# Side-chain replacements in a nanobody against Pcar_0617

The target is the UPF0235 protein Pcar_0617 from Syntrophotalea carbinolica.

Target sequence: MAECLSQTDKGVVLSVHVQPRASRNELAGLQGESLKIRLTSPPVEGAANKLCREFLAKLLGVAKSRVTLVSGDKSRHKRLLIEGVTLDEVRNKLL

Starting nanobody, numbered sequentially along the chain: EVQLVESGGGLVQAGGSLRLSCAASGFTFSNSLMGWYRQAPGKQRVVVASINFFDSTKYSNSVKGRFTISRDNAKNTVYLQMNSLKPEDTAVYYCAKLTIYLDPPYSLEPDYWGQGTQVTVSS

The two are predicted to dock like this:
């Protein structure tokens, strides 16, 4: 069971590790306790935060407003809260 | 370098079963996104089944209920169990390592392919 997801009373928290300087933006798999995302841009800019929120909202079929950055605004290590979903829903839709 | 080697194909009568194997090397296999595709003569290669980072599985409508994708991380191997085979399942079957690209329109793309293994189902 991947430890990058945790259930809370507000929803699911996803831990993300951003790897910069990639040739394309991609979901690269699991790295320890985090979902690895490769980005073409630096991970500490608003563009990286926006991409993470937009991708997760699209993939999970939820409004972008339900995806909030809980920590890591200027860090490669980010945590995002997805409201209104369960662990199983996230696991099944991360494909 | 990434290598995917399929085996287990062959000739089988309708209603029969086959189990395909895909031995993987050259990358970290555990929890990787993998899929099985097939290409019938004169047709495009299409997805049959996939297994995601969390071992959740998806199937095309044409095989749902008959085929099962699974993996063994200790053996670096992905399997496709094919039951209740029909002549329409005749195709070359390919194992693939997949990537989800995050640029719109968000795509799931096979980056690496095996050589393929022929499955022929006679009536």
């Amino acid at each position: 069971m991947a430890e990058c997801l945790s259930q809370t009373d507000k929803g699911v928290v996803l831990s993300v590790h951003v790897q910069p300087r990639a040739s394309r933006n991609e979901l690269a798999g699991l790295q320890g306790e985090s979902l690895k995302i490769r980005l073409t841009s630096p991970p500490v800019e608003g563009a990286a935060n926006k991409l993470c929120r937009e991708f997760l909202a699209k993939l999970l079929g939820v409004a972008k407003s339900r995806v909030t950055l809980v920590s890591g605004d200027k860090s490669r290590h980010k945590r995002l809260l997805i409201e209104g979903v369960t662990l199983d829903e996230v696991r099944n839709k991360l494909l | 370098e990434v290598q995917l080697v399929e085996s287990g194909g062959g000739l089988v009568q309708a209603g029969g079963s086959l189990r395909l194997s895909c031995a993987a090397s050259g990358f970290t296999f555990s929890n990787s996104l993998m899929g099985w595709y097939r290409q019938a003569p004169g047709k495009q290669r299409v997805v049959v089944a996939s297994i995601n980072f969390f071992d959740s599985t998806k199937y095309s409508n044409s095989v749902k209920g008959r085929f099962t994708i699974s993996r063994d991380n200790a053996k670096n191997t992905v399997y496709l169990q094919m039951n209740s085979l029909k002549p329409e399942d005749t195709a070359v079957y390919y194992c693939a390592k997949l990537t989800i690209y995050l640029d719109p329109p968000y795509s799931l793309e096979p980056d690496y392919w095996g050589q393929g293994t022929q499955v022929t189902v006679s009536s």

Nothing here is measured: every structure and every effect on binding is a computed prediction.

1. If L102N goes into the binder's CDR3, is the complex more or less stable? Far less stable, by prediction. In the parent, the best design so far, L102 lies against target N25, E26 and F55 and pairs its backbone with N25. The mutant cannot be placed reliably. Asparagine could make the same backbone hydrogen bond, so losing the nonpolar side chain is the likely cause.

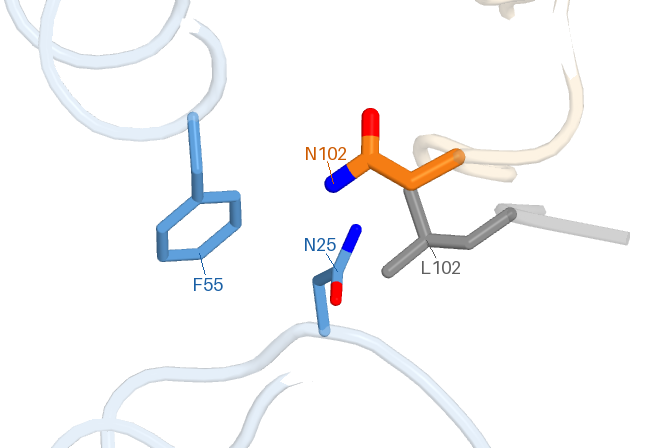
L102N near target N25 and F55, with the old binder laid onto the new pose, the old side chain gray, the new one orange and target residues blue. The close-ups each come from a single predicted structure, whose polar contacts are dashed; some don't hold up in repeat predictions, and the text doesn't count them.

2. What is the expected effect of T99H on binding? It is expected to diminish binding. Binder T99, in CDR3, rests against target E26, and histidine hydrogen-bonds to that residue instead. However, binder Y101 loses contact with E26, and binder E109 loses its salt bridge to target R24. These losses may outweigh the new bond and other nearby gains.

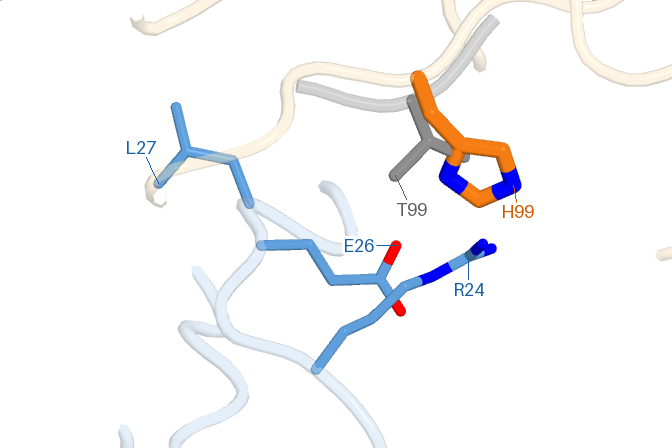
T99H with target R24, E26 and L27.

3. How does predicted affinity change with F53T? It falls sharply. Binder F53, in CDR2, covers a nonpolar patch formed by target L27, G29, L30 and L35. With threonine, no dependable binding arrangement emerges. A short, partly polar side chain probably cannot cover this surface as an aromatic ring does.

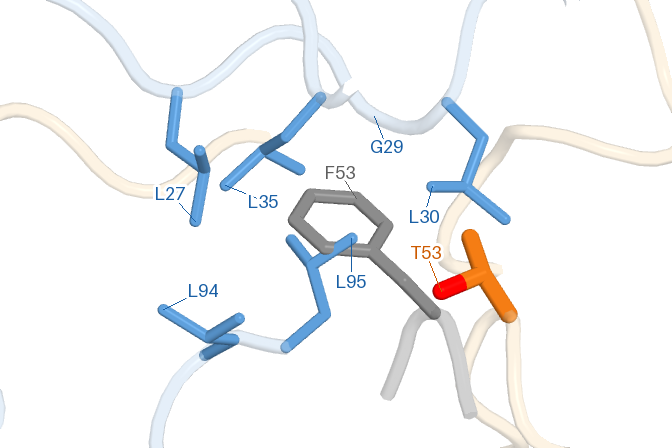
F53T with target L27, G29, L30 and L35.

4. Is F53W a help, a hindrance or neither for binding? A predicted help, and this mutant becomes the parent. Tryptophan meets the same target residues, L27, G29, L30 and L35, while binder F54 loses contact with L30. With no new partners to explain the gain, a reasonable inference is that the larger ring fills the patch better.

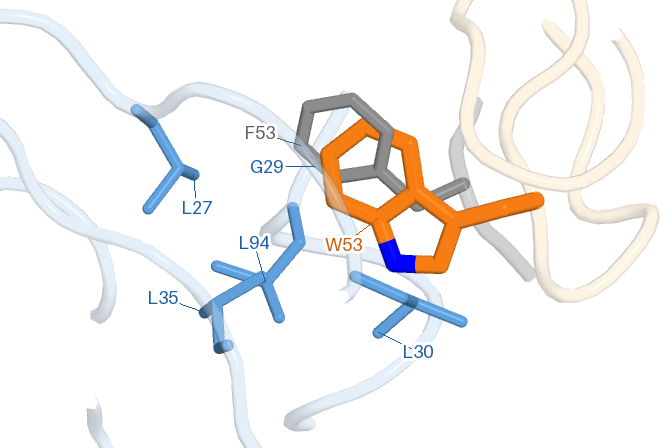
F53W with target L27, G29, L30 and L35.

5. Would L33Y make the complex more or less stable? Less stable, as modelled. Binder L33, in CDR1, only grazes target L94 and L95. Tyrosine presses against L95 and hydrogen-bonds to its backbone, but binder K58 and I100 lose their contacts with L95, and binder N52 loses its bond to the target L94 backbone. The bulkier residue seems to displace useful neighbors.

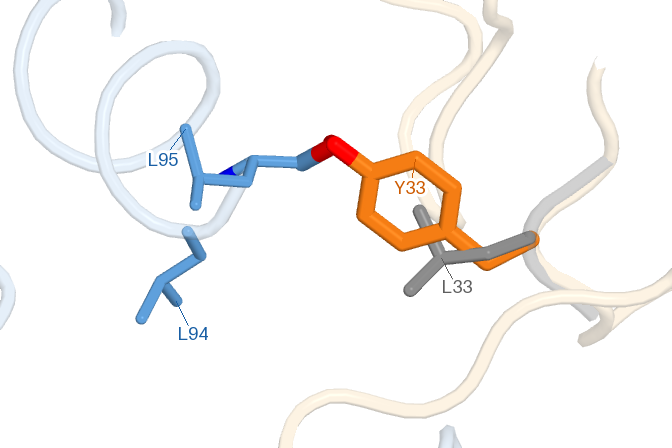
L33Y with target L94 and L95.

6. What should L102N do to binding now that the parent carries W53? It is expected to diminish binding greatly. Here binder L102 touches target L59 as well as N25, E26 and F55, and asparagine again leaves the binder without a reliable placement. The improvement in CDR2 apparently cannot compensate for losing this leucine.

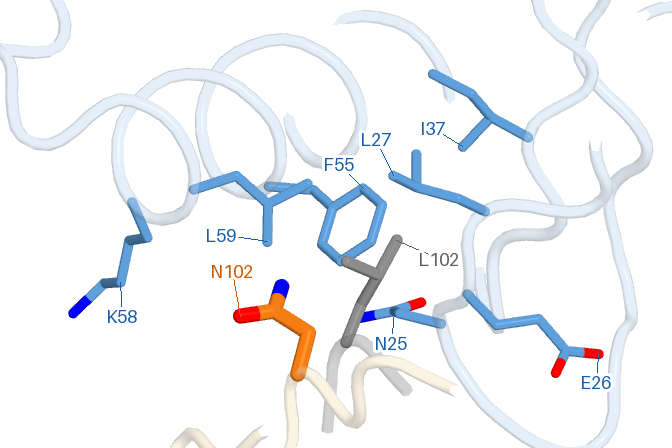
L102N with target N25, E26, F55 and L59.

7. What happens to predicted affinity with L102G? It falls steeply, and the binder's position is again uncertain. Glycine adds no polar group and simply removes the side chain that meets target F55 and L59. Together with the asparagine result, this suggests a need for nonpolar bulk, although glycine may also loosen the loop.

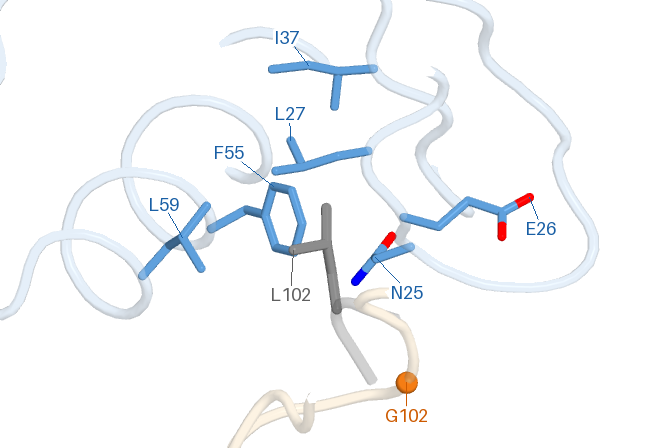
L102G with target N25, E26, F55 and L59.

8. What is the verdict on T57W: help, hindrance or neither? Neither, in the prediction, so the parent keeps T57. Both side chains at this CDR2 position merely brush target L95. Elsewhere, binder L108 gains contact with L95 and binder K58 loses it, among other shifts. The position seems too peripheral for a large ring to add much.

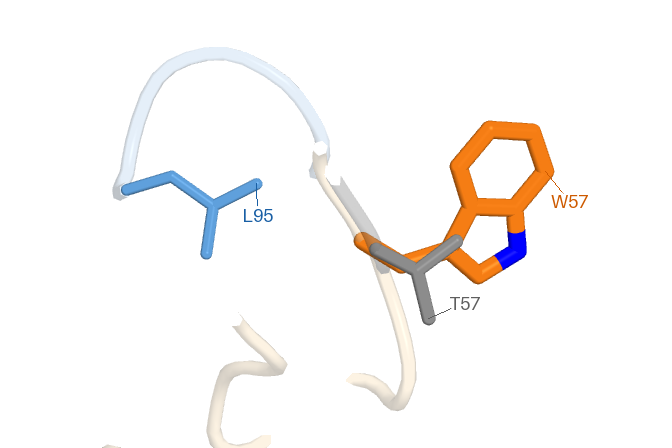
T57W with target L95.

9. With N31V in the binder, is the complex more or less stable? It is predicted to be much less stable. Binder N31, in CDR1, touches target L30 and hydrogen-bonds to its backbone. Valine keeps the contact, but its side chain cannot make the bond. That loss probably contributes, as may the loss of the salt bridge between binder E109 and target R24.

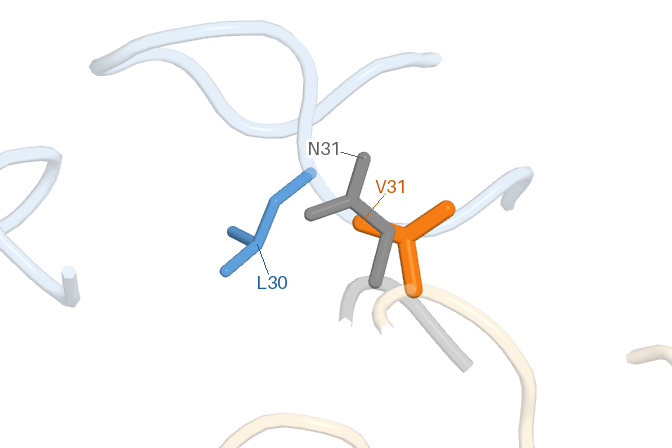
N31V with target L30.

10. In short, what effect is D103M expected to have? It is expected to enhance binding slightly, and the mutant becomes the parent. Binder D103, in CDR3, forms a salt bridge with target R24 and a hydrogen bond with N25, whereas methionine makes no lasting contact. The benefit may be indirect: binder T99 gains a hydrogen bond to target E26 and contact with A28, and binder N31 now bonds to target L30 backbone to backbone.

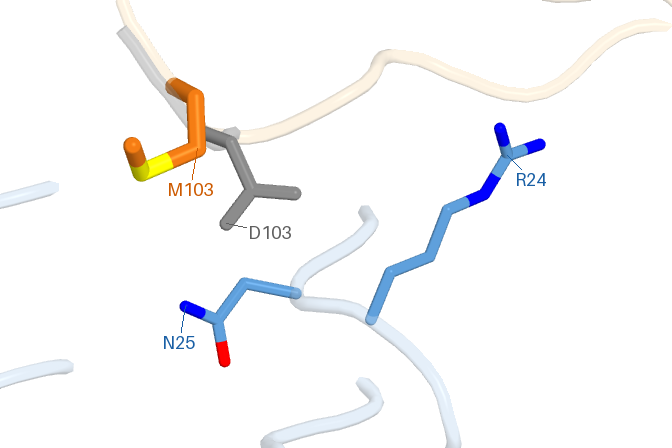
D103M with target R24 and N25.

11. Which way, if any, does Y101R move predicted affinity? It falls. Binder Y101, in CDR3, lies against target R24. Arginine keeps that contact but brings a positive charge close to another, so repulsion is a plausible cause. Binder T99 also sits less snugly against target E26 and A28.

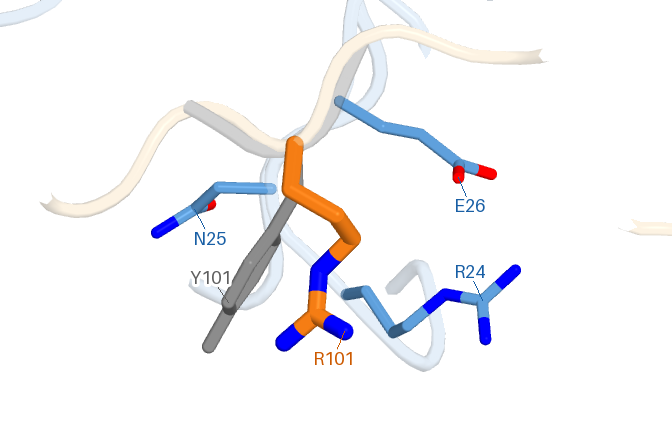
Y101R with target R24, N25 and E26.

12. Does W53F help binding, hinder it or do neither? It is predicted to be a major hindrance. Phenylalanine still reaches target L27, G29 and L35 but, in this parent, misses L30. The backbone pairing of binder N31 with target L30 disappears too, as does the bond from binder N52 to target L94. The larger ring may help seat its neighbors.

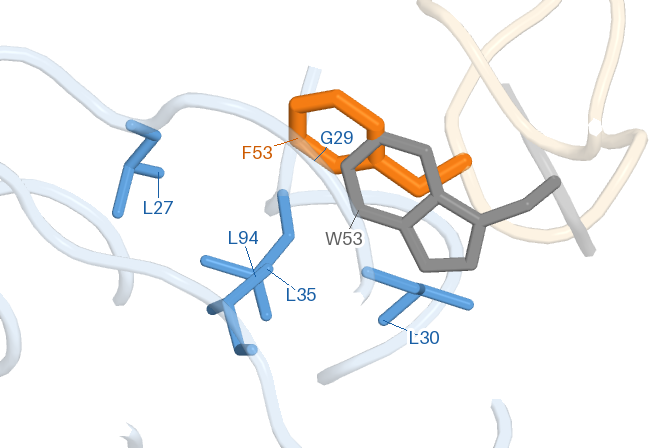
W53F with target L27, G29, L30 and L35.

13. Would the complex be more or less stable with I51M? Far less stable, by computation. Either residue at this CDR2 position only skims target L95, so direct contacts do not explain the result. Binder N31, N52 and S56 lose hydrogen bonds to target L30, L94 and N92, respectively, which hints that isoleucine supports the shape of the binding loops.

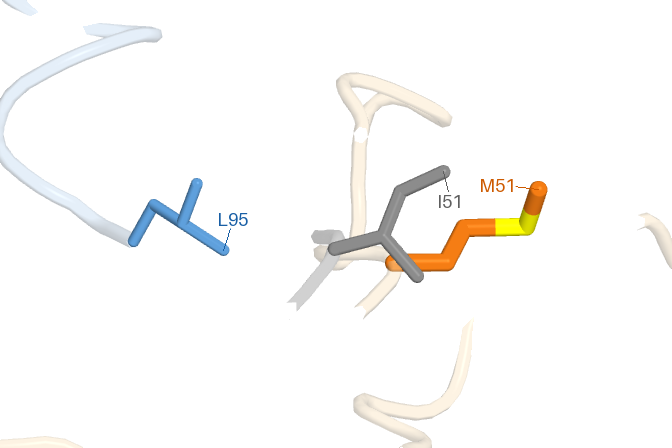
I51M with target L95.

14. How is Y101L expected to affect binding? It is expected to enhance binding, and this mutant becomes the parent. Leucine lies against target R24 as tyrosine does. Binder T99 gains a hydrogen bond to the target L27 backbone, though some contacts elsewhere lapse. A smaller, uncharged side chain may let CDR3 settle better, without the repulsion that arginine would bring.

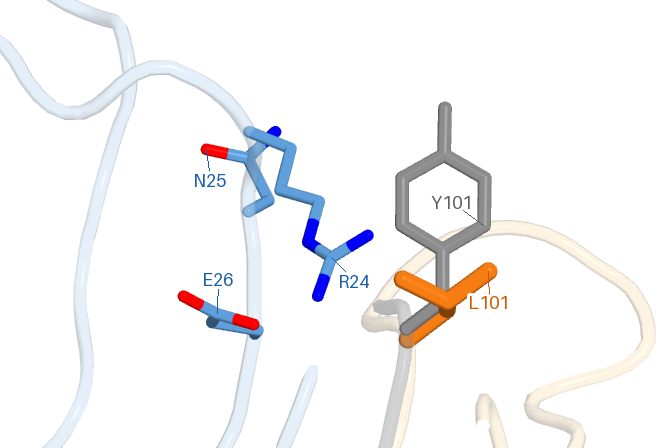
Y101L with target R24, N25 and E26.

15. What change in predicted affinity follows I100V? It falls a long way. Binder I100, in CDR3, pairs its backbone with target L27 and nestles among L27, L94 and L95. Valine preserves the backbone bond, but its side chain reaches only L95. Isoleucine's extra carbon seems necessary to span these leucines, and new hydrogen bonds elsewhere do not compensate.

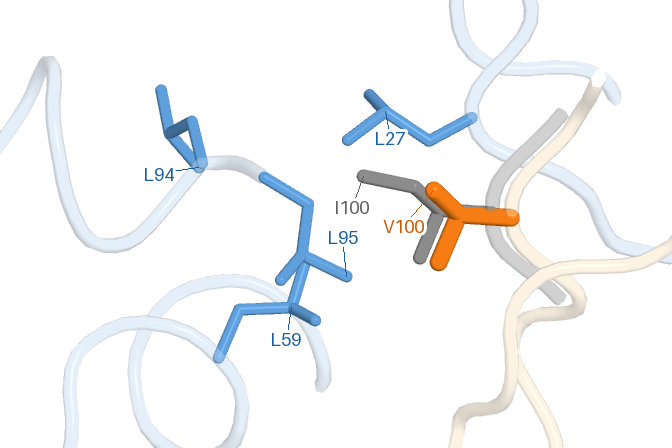
I100V with target L27, L59, L94 and L95.

16. In the parent carrying L101, is W53F a help, a hindrance or neither? A large predicted hindrance, so W53 stays. Phenylalanine gains target L27 but gives up L30. Once more, binder N31 loses its backbone pairing with target L30 and binder N52 its bond to target L94, supporting the idea that tryptophan holds this region in place.

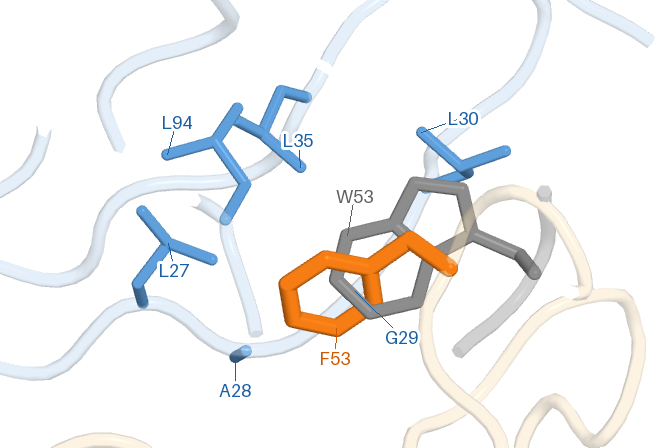
W53F with target L27, G29, L30 and L35.

The best design overall carries F53W/Y101L/D103M. It is predicted to bind far better than the starting nanobody, and its interface is modelled with confidence.

Final sequence: EVQLVESGGGLVQAGGSLRLSCAASGFTFSNSLMGWYRQAPGKQRVVVASINWFDSTKYSNSVKGRFTISRDNAKNTVYLQMNSLKPEDTAVYYCAKLTILLMPPYSLEPDYWGQGTQVTVSS

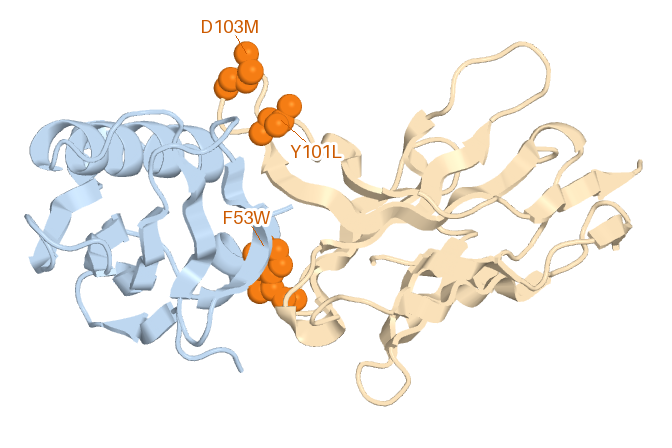
The final complex, with the target pale blue, the binder pale orange and the F53W/Y101L/D103M side chains as orange spheres.

Against this target, the predictions favor well-fitted nonpolar side chains flanked by hydrogen bonds to the target backbone. Binder position 53 does best with tryptophan over target G29, L30 and L35. Position 100 favors isoleucine among target L27, L94 and L95, and position 102 favors leucine against target F55, while their backbones pair with target L27 and N25. Binder N31 and I51 are worth keeping. Of the residues tried, leucine suits position 101 best, and methionine has a slight edge at 103. Binder N52, F54, S56 and Y106 also line the interface, but no mutant tests them.

The predictions disfavor smaller side chains at binder positions 53, 100 and 102, positive charge at 101 beside target R24, and histidine at 99 or tyrosine at 33, where a new hydrogen bond comes at the expense of neighboring contacts.